Side-chain changes in a minibinder against a TetR family protein

The starting design is a 66-residue minibinder modelled against the TetR family transcriptional regulator C-terminal domain-containing protein from Actinomycetes. All structures and binding effects described here are computed, and none has been measured.

Target sequence: MLGEGPCQGLPDGRVRGQDPIGHVQAARHYAERYRNLRQFYEAVFSALAERGELTSPIEPAALATMTIALINGLQQQWLFDRDSVNVEGAIRTFLLSIIPGLAA

Starting design: MSEKEKKEIYEFVVEILKKFNNGKADEDTVDFLLDLVLIQSPPLLPDKKYIKFMIELLIKFYKKIK

Structure prediction before any mutation:
């Protein structure tokens, strides 16, 4: 059994997640920002649906969540394999499939 | 992200918004779009080509709901 892990502590003795007040405030801040982003996409997809500009029957709220997840997941894959993942191209391809009138 | 990088992205938002909005780029709209870009773009923030693509996309979408 190895005594100590490969990770070293920070010079000031703090460990990730050991600032409980800052951690709670940071989590609420990110949740609020993601809610704003999701609401933005939902409003967009709702407006496009009203105009008959979507080819997808998926509810606007679900499309918003899916779009955010897609973009985040593509960035994650790019981090692991930068030469094989075209983040811009994948986003463009997906959005064109549900919004045929979208210009680059 | 450095303050220099944030300022550079801010300037891209202003530039591109003016291009698509008849030369107009009010501060509240710029701040709103900037936050959307910043939350959605790590780790690709240093990639100027990608960031400009995201800004243009978000502005086109913003105009759909305006």
């Amino acid at each position: 059994m190895l005594g100590e892990g490969p990770c070293q502590g920070l010079p000031d003795g703090r460990v990730r997640g050991q600032d409980p007040i800052g951690h709670v405030q940071a989590a609420r801040h990110y949740a609020e920002r993601y809610r704003n982003l999701r609401q933005f996409y939902e409003a967009v997809f709702s407006a496009l649906a009203e105009r008959g500009e979507l080819t997808s029957p998926i509810e606007p709220a679900a499309l918003a969540t899916m779009t955010i997840a897609l973009i985040n997941g593509l960035q994650q894959q790019w981090l692991f394999d930068r030469d094989s993942v075209n983040v811009e191209g994948a986003i463009r391809t997906f959005l064109l499939s549900i919004i045929p009138g979208l210009a680059a | 992200m450095s303050e220099k990088e944030k300022k550079e992205i801010y300037e891209f938002v202003v530039e591109i918004l003016k291009k698509f909005n008849n030369g107009k780029a009010d501060e509240d709209t710029v701040d709103f779009l900037l936050d959307l870009v910043l939350i959605q773009s790590p780790p690709l923030l240093p990639d100027k080509k990608y960031i400009k693509f995201m800004i243009e996309l978000l502005i086109k979408f913003y105009k759909k709901i305006k």

The binder sits on the target's helices through its own helices 2 and 3 and the loop between them. Helix 2 lies along target residues Y30 to Y41, the loop covers Q75, W78 and L79, and helix 3 runs from around E88 to the nonpolar surface at F40, V44 and L48. Mutated positions always belong to the binder, and each round is compared with the working design, the best so far.

Round 1. With D to I at position 35 and K to R at position 64, predicted affinity is much lower. Binder I35 still touches target R33 but cannot form the aspartate's salt bridge. Binder R64 remains a positive charge beside target R51 and loses the lysine's contact with L48. Either change could contribute, and both are discarded.

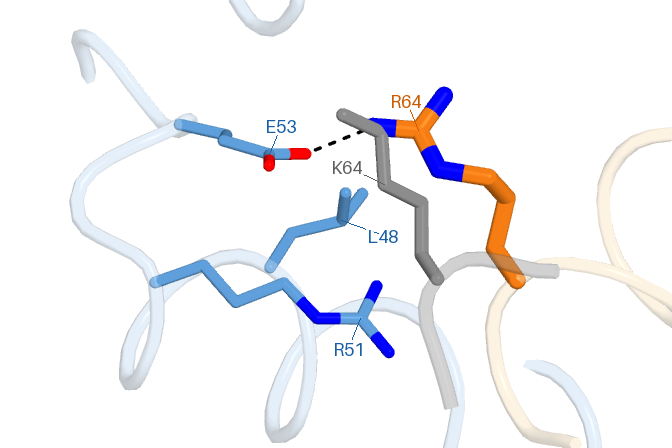
K to R at position 64 near target L48, R51 and E53, with the old side chain gray, the new one orange and target residues blue. Only one of the repeated predictions is pictured each time, with dashes for its possible hydrogen bonds; some don't hold up in repeat predictions, and the text doesn't count them.

Round 2. Three mutations, P to L at position 43, F to I at position 61 and Y to I at position 62, lower predicted affinity. The loop's L43 gives up target W78 and L79 while reaching Q76. In helix 3, I61 keeps target V44 and gains L102 but leaves F40, Y41, L95 and I99, whereas I62 retains F40. Thinner coverage of nonpolar surface may explain the decline.

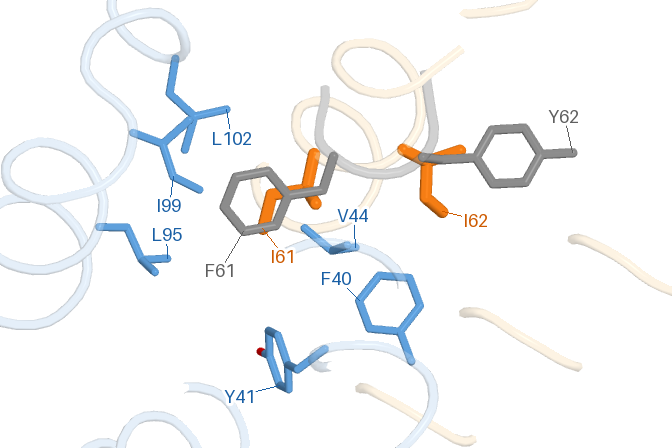
F to I at position 61 and Y to I at position 62, with target F40, Y41, V44 and L95.

Round 3. P to Y at position 42, F to P at position 53 and K to E at position 60 reduce predicted affinity sharply. Binder Y42 reaches target Y30, and binder E60 pairs with R92. However, P53 loses the phenylalanine's contacts with target I91 and R92, and proline may also strain helix 3.

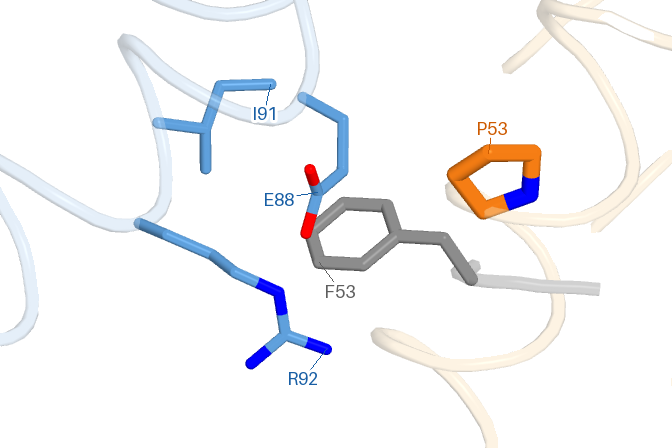
F to P at position 53, with target E88, I91 and R92.

Round 4. After K to Y at position 49 and Y to W at position 50, predicted affinity is lower. Position 49 only grazes target E88 either way. The larger W50 adds target I71 but loses the hydrogen bond to Q75, and binder P43 slips away from Q75 and L79. The bulkier ring may crowd this region. The starting design remains the working design.

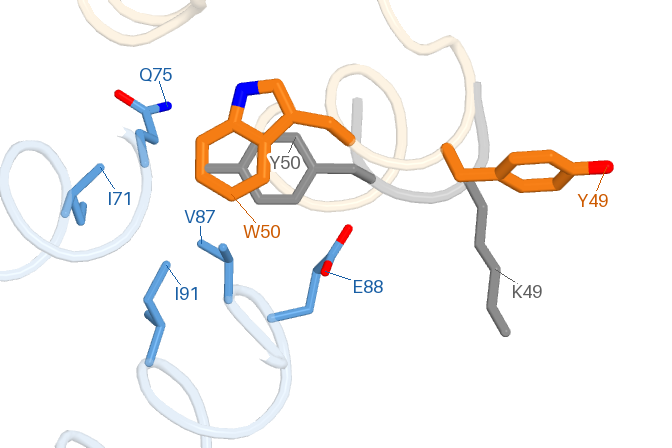
K to Y at position 49 and Y to W at position 50, with target I71, Q75, V87 and E88.

Round 5. I to F at position 39, P to H at position 46 and L to F at position 58 give higher predicted affinity. Both phenylalanines keep their predecessors' partners and add target L37, plausibly burying more nonpolar surface, while the loop's H46 makes no lasting contact. Binder Q40 and S41 gain hydrogen bonds to target N72 and Q75, respectively. All three mutations enter the working design.

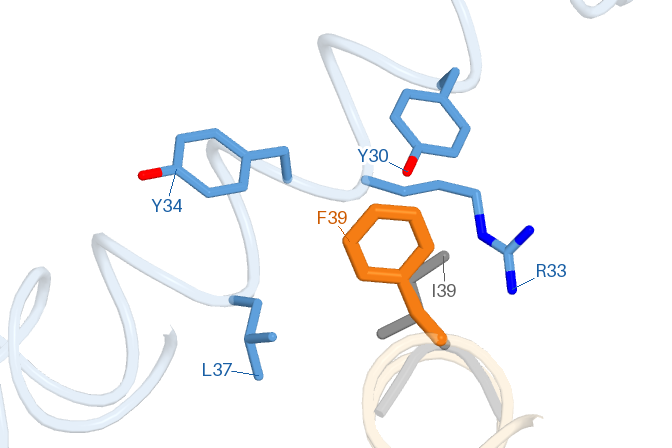
I to F at position 39, with target Y30, R33, Y34 and L37.

Round 6. With F to L at position 61 and K to I at position 64, predicted affinity rises. Binder L61 touches less of the target but holds F40, Y41 and V44. Binder I64 gives up a salt bridge with target E53, yet adds V44 and removes the positive charge beside R51, which probably suits this largely nonpolar patch. Both mutations are carried forward.

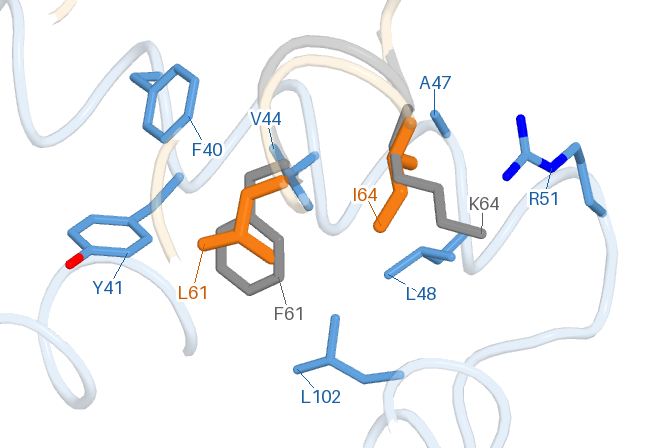
F to L at position 61 and K to I at position 64, with target F40, V44, L48 and R51.

Round 7. F to Y at position 39 and K to R at position 60 leave predicted affinity about the same. Binder Y39 loses target Y30 and Y34, and binder D35 loses its salt bridge with R33. New interactions may compensate, as binder R60 hydrogen bonds to the target's L102 backbone and binder D47 pairs with R82. Neither mutation is kept.

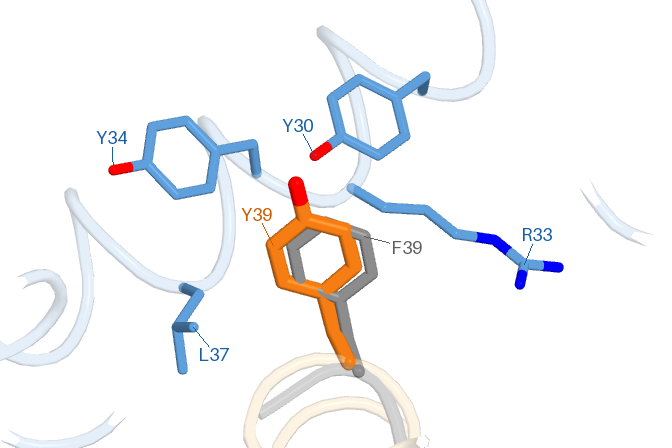
F to Y at position 39, with target Y30, R33, Y34 and L37.

Round 8. For P to K at position 43, F to D at position 53 and L to F at position 57, predicted affinity is far lower. The binder settles differently, with K43 losing target L79 and F57 spreading onto R92, L96 and L102. Binder D53 abandons target E88 and I91. A short acidic side chain seems ill suited to a site lined by glutamate and isoleucine.

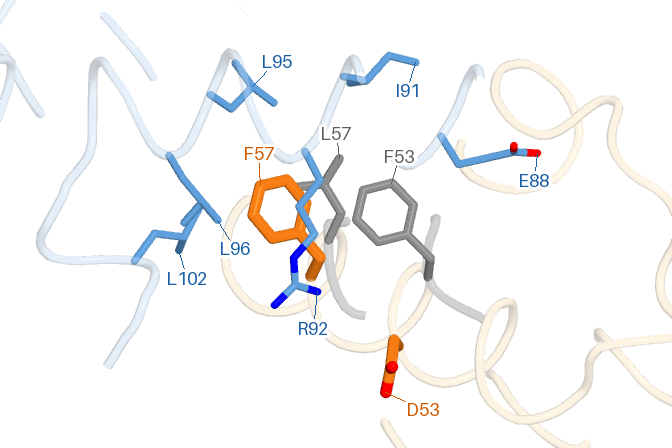
F to D at position 53 and L to F at position 57, with target E88, I91, R92 and L95.

Round 9. L to F at position 38, L to N at position 44 and Y to T at position 50 have little effect on predicted affinity. Position 38 stays peripheral, N44 lets go of target Q75 and W78, and T50 loses Q75, V87 and I91. Binder H46 now covers Q75 and W78, perhaps offsetting some of these losses. The working design is unchanged.

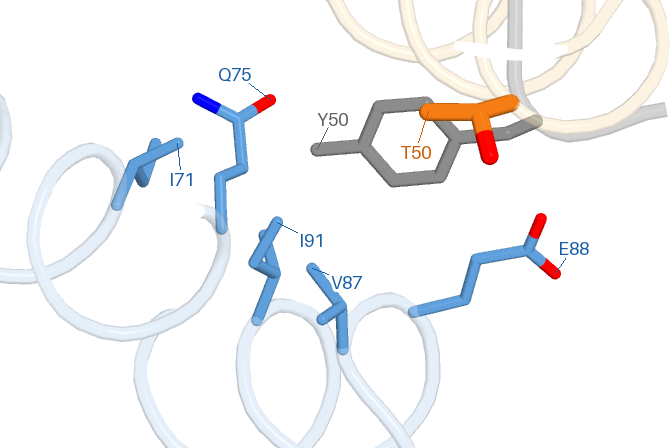
Y to T at position 50, with target Q75, V87, E88 and I91.

Round 10. On changing L to F at position 36 and K to R at position 49, predicted affinity falls steeply. Position 49 remains marginal. Binder F36 adds target Y41 to L37 and F40, but the binder moves and helix 2 loses hydrogen bonds to target R33, N72 and Q75. The ring may be too large for the space that leucine fills.

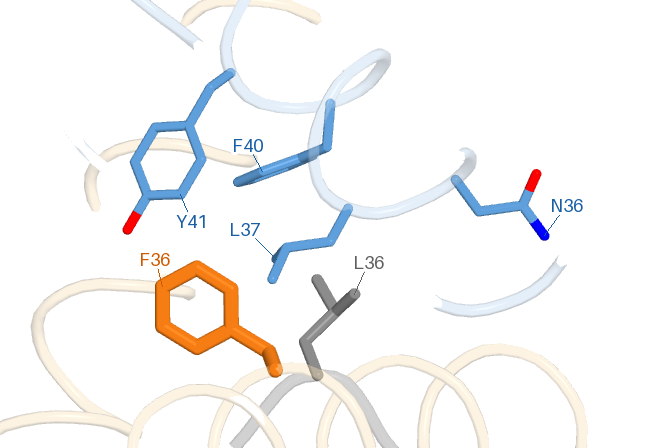
L to F at position 36, with target N36, L37, F40 and Y41.

Round 11. L to V at position 38, S to N at position 41 and P to E at position 42 raise predicted affinity. Binder N41 preserves the hydrogen bond to target Q75, while V38 and E42 only brush R33 and Y30, respectively. Nearby, binder L36 gains target N36 and binder L44 gains L79, but binder Y50 loses I91. These small changes do not clearly explain the result. All three mutations join the working design.

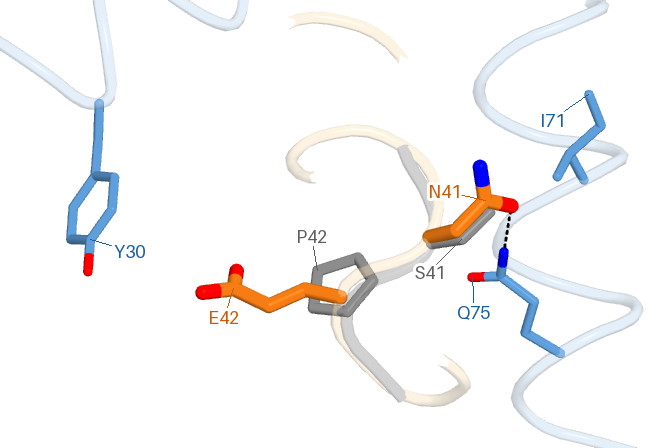
S to N at position 41 and P to E at position 42, with target Y30, I71 and Q75.

Round 12. With L to F at position 36, L to R at position 44 and F to A at position 58, predicted affinity is much lower. Binder F36 again reaches target Y41, and binder Q40 again loses its bond to N72. The loop's R44 retains only target W78. Binder A58 is too short to cover target L37, F40 and Y41, probably leaving a gap.

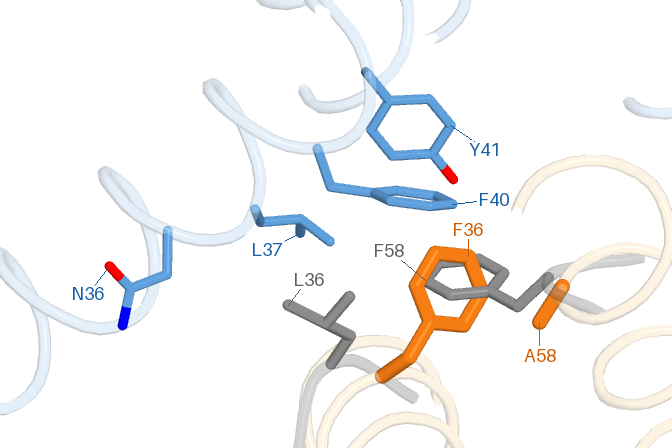
L to F at position 36 and F to A at position 58, with target L37, F40 and Y41.

Round 13. V to I at position 38, F to W at position 39 and L to I at position 57 yield similar predicted affinity. Binder I38 sits clear of the target, I57 keeps target L95, and W39 exchanges target Y30 and Y34 for N36 and L37. Binder D35 loses its salt bridge as D47 gains one with target R82. These exchanges appear to balance, and none of the mutations is retained.

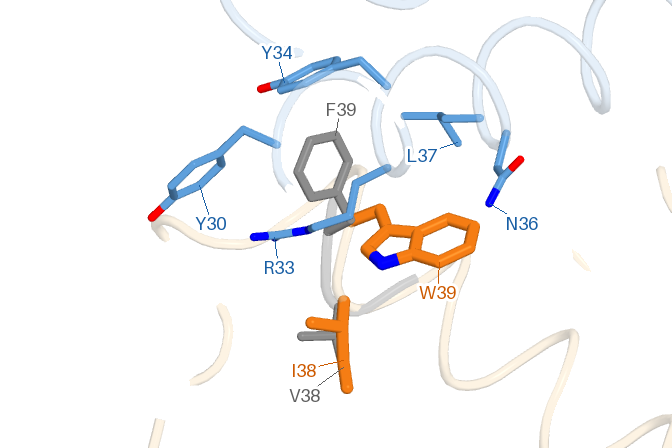
V to I at position 38 and F to W at position 39, with target Y30, R33, Y34 and L37.

Round 14. After F to E at position 39 and N to S at position 41, predicted affinity is essentially unchanged. Binder E39 leaves target Y30 and R33 but touches L37 and hydrogen bonds to the Y34 backbone. Binder S41 loses the bond to target Q75, while binder Y50 regains I91. Position 39 seems not to require a ring, though the working design keeps F39 and N41.

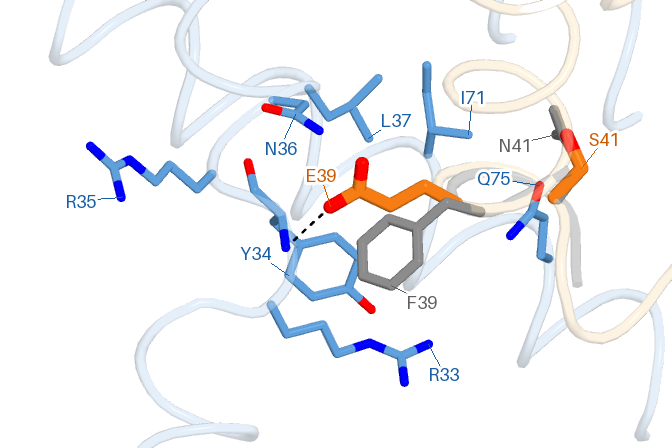
F to E at position 39 and N to S at position 41, with target R33, Y34, L37 and Q75.

Round 15. D to S at position 35, L to F at position 36 and F to Q at position 58 give lower predicted affinity. Binder S35 keeps a backbone hydrogen bond with target R33 but no salt bridge. Binder F36 holds the leucine's partners, yet binder Q40 once more loses target N72. Binder Q58 trades broad ring contact for a hydrogen bond to target Y41, probably a poor exchange on this nonpolar surface.

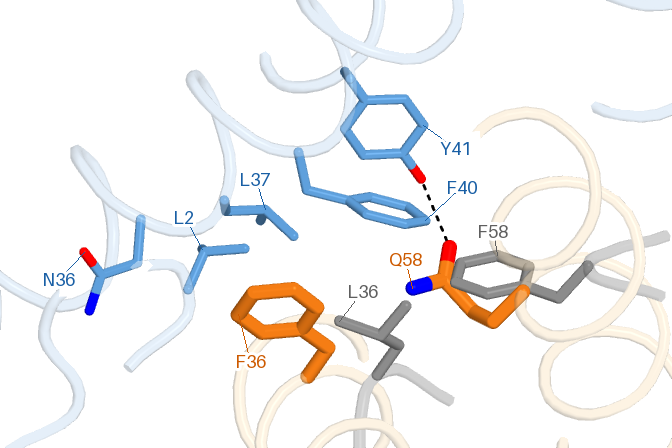
L to F at position 36 and F to Q at position 58, with target L37, F40 and Y41.

Round 16. With D to Y at position 35, Y to V at position 50 and Y to H at position 62, predicted affinity drops substantially. Binder Y35 turns from target R33 to N36, V50 loses Q75 and V87, and H62 scarcely reaches F40. Since shortening position 50 is tolerated in round 9, the other two mutations may matter more.

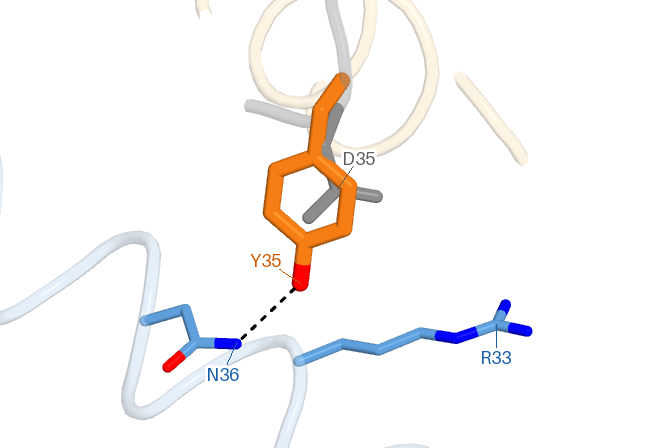
D to Y at position 35, with target R33 and N36.

Round 17. D to Q at position 35 and Q to I at position 40 make predicted affinity far lower. The uncharged Q35 largely disengages from target R33. Binder I40 gains target I68 and keeps the backbone bond to Q75, but it cannot hydrogen bond to Y41 or N72. Leaving those polar groups without their partner is a likely cost.

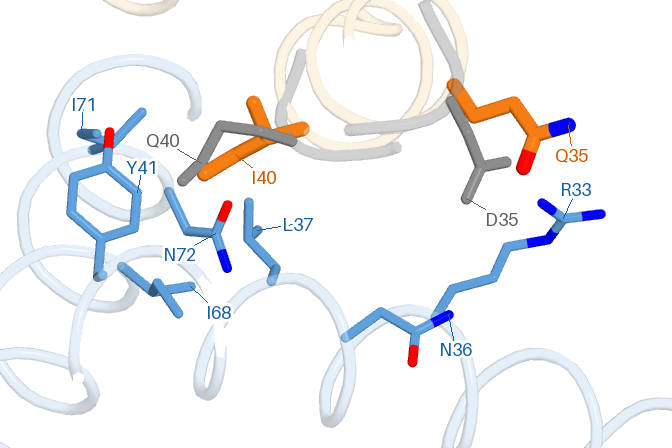
D to Q at position 35 and Q to I at position 40, with target R33, Y41, I71 and N72.

The best design is the working design from round 11, which combines the mutations of rounds 5, 6 and 11. Its interface is modelled with confidence, and its predicted affinity is much higher than that of the starting design.

Final design: MSEKEKKEIYEFVVEILKKFNNGKADEDTVDFLLDLVVFQNEPLLHDKKYIKFMIELFIKLYKIIK

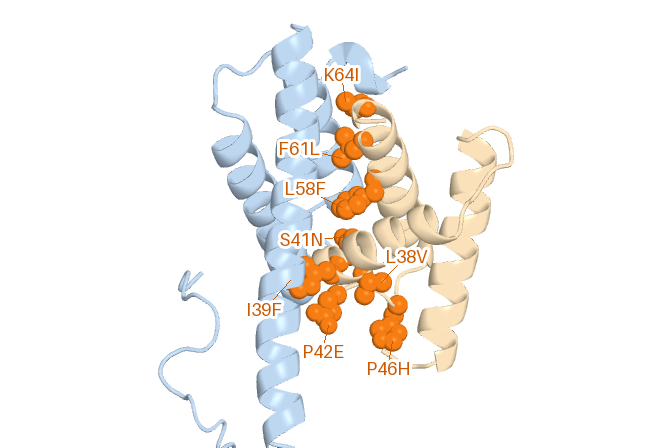
The whole final complex, with the target pale blue, the binder pale orange and side chains that differ from the start as orange spheres.

Because every round changes several residues, the preferences of single positions are inferences. The predictions favor nonpolar coverage of target L37, F40, Y41, V44 and L48, supplied by binder L36, F58, L61 and I64 with support from F32, Y62 and I65. They also favor binder F53 against target I91 and R92, and binder Q40 for its hydrogen bonds to target Y41 and N72. Aspartate appears preferred at position 35: every replacement accompanies lower predicted affinity, although its salt bridge with target R33 disappears in rounds 7, 13 and 14 without a net penalty. Positions 38 and 39 seem more permissive.

The predictions argue against phenylalanine at position 36, replacing the proline at 43, proline or aspartate at 53, a small or polar residue at 58, and a positive charge at 64 beside target R51. Overall, they favor nonpolar side chains sized to fit around target F40, with polar partners preserved for target Y41, N72 and Q75.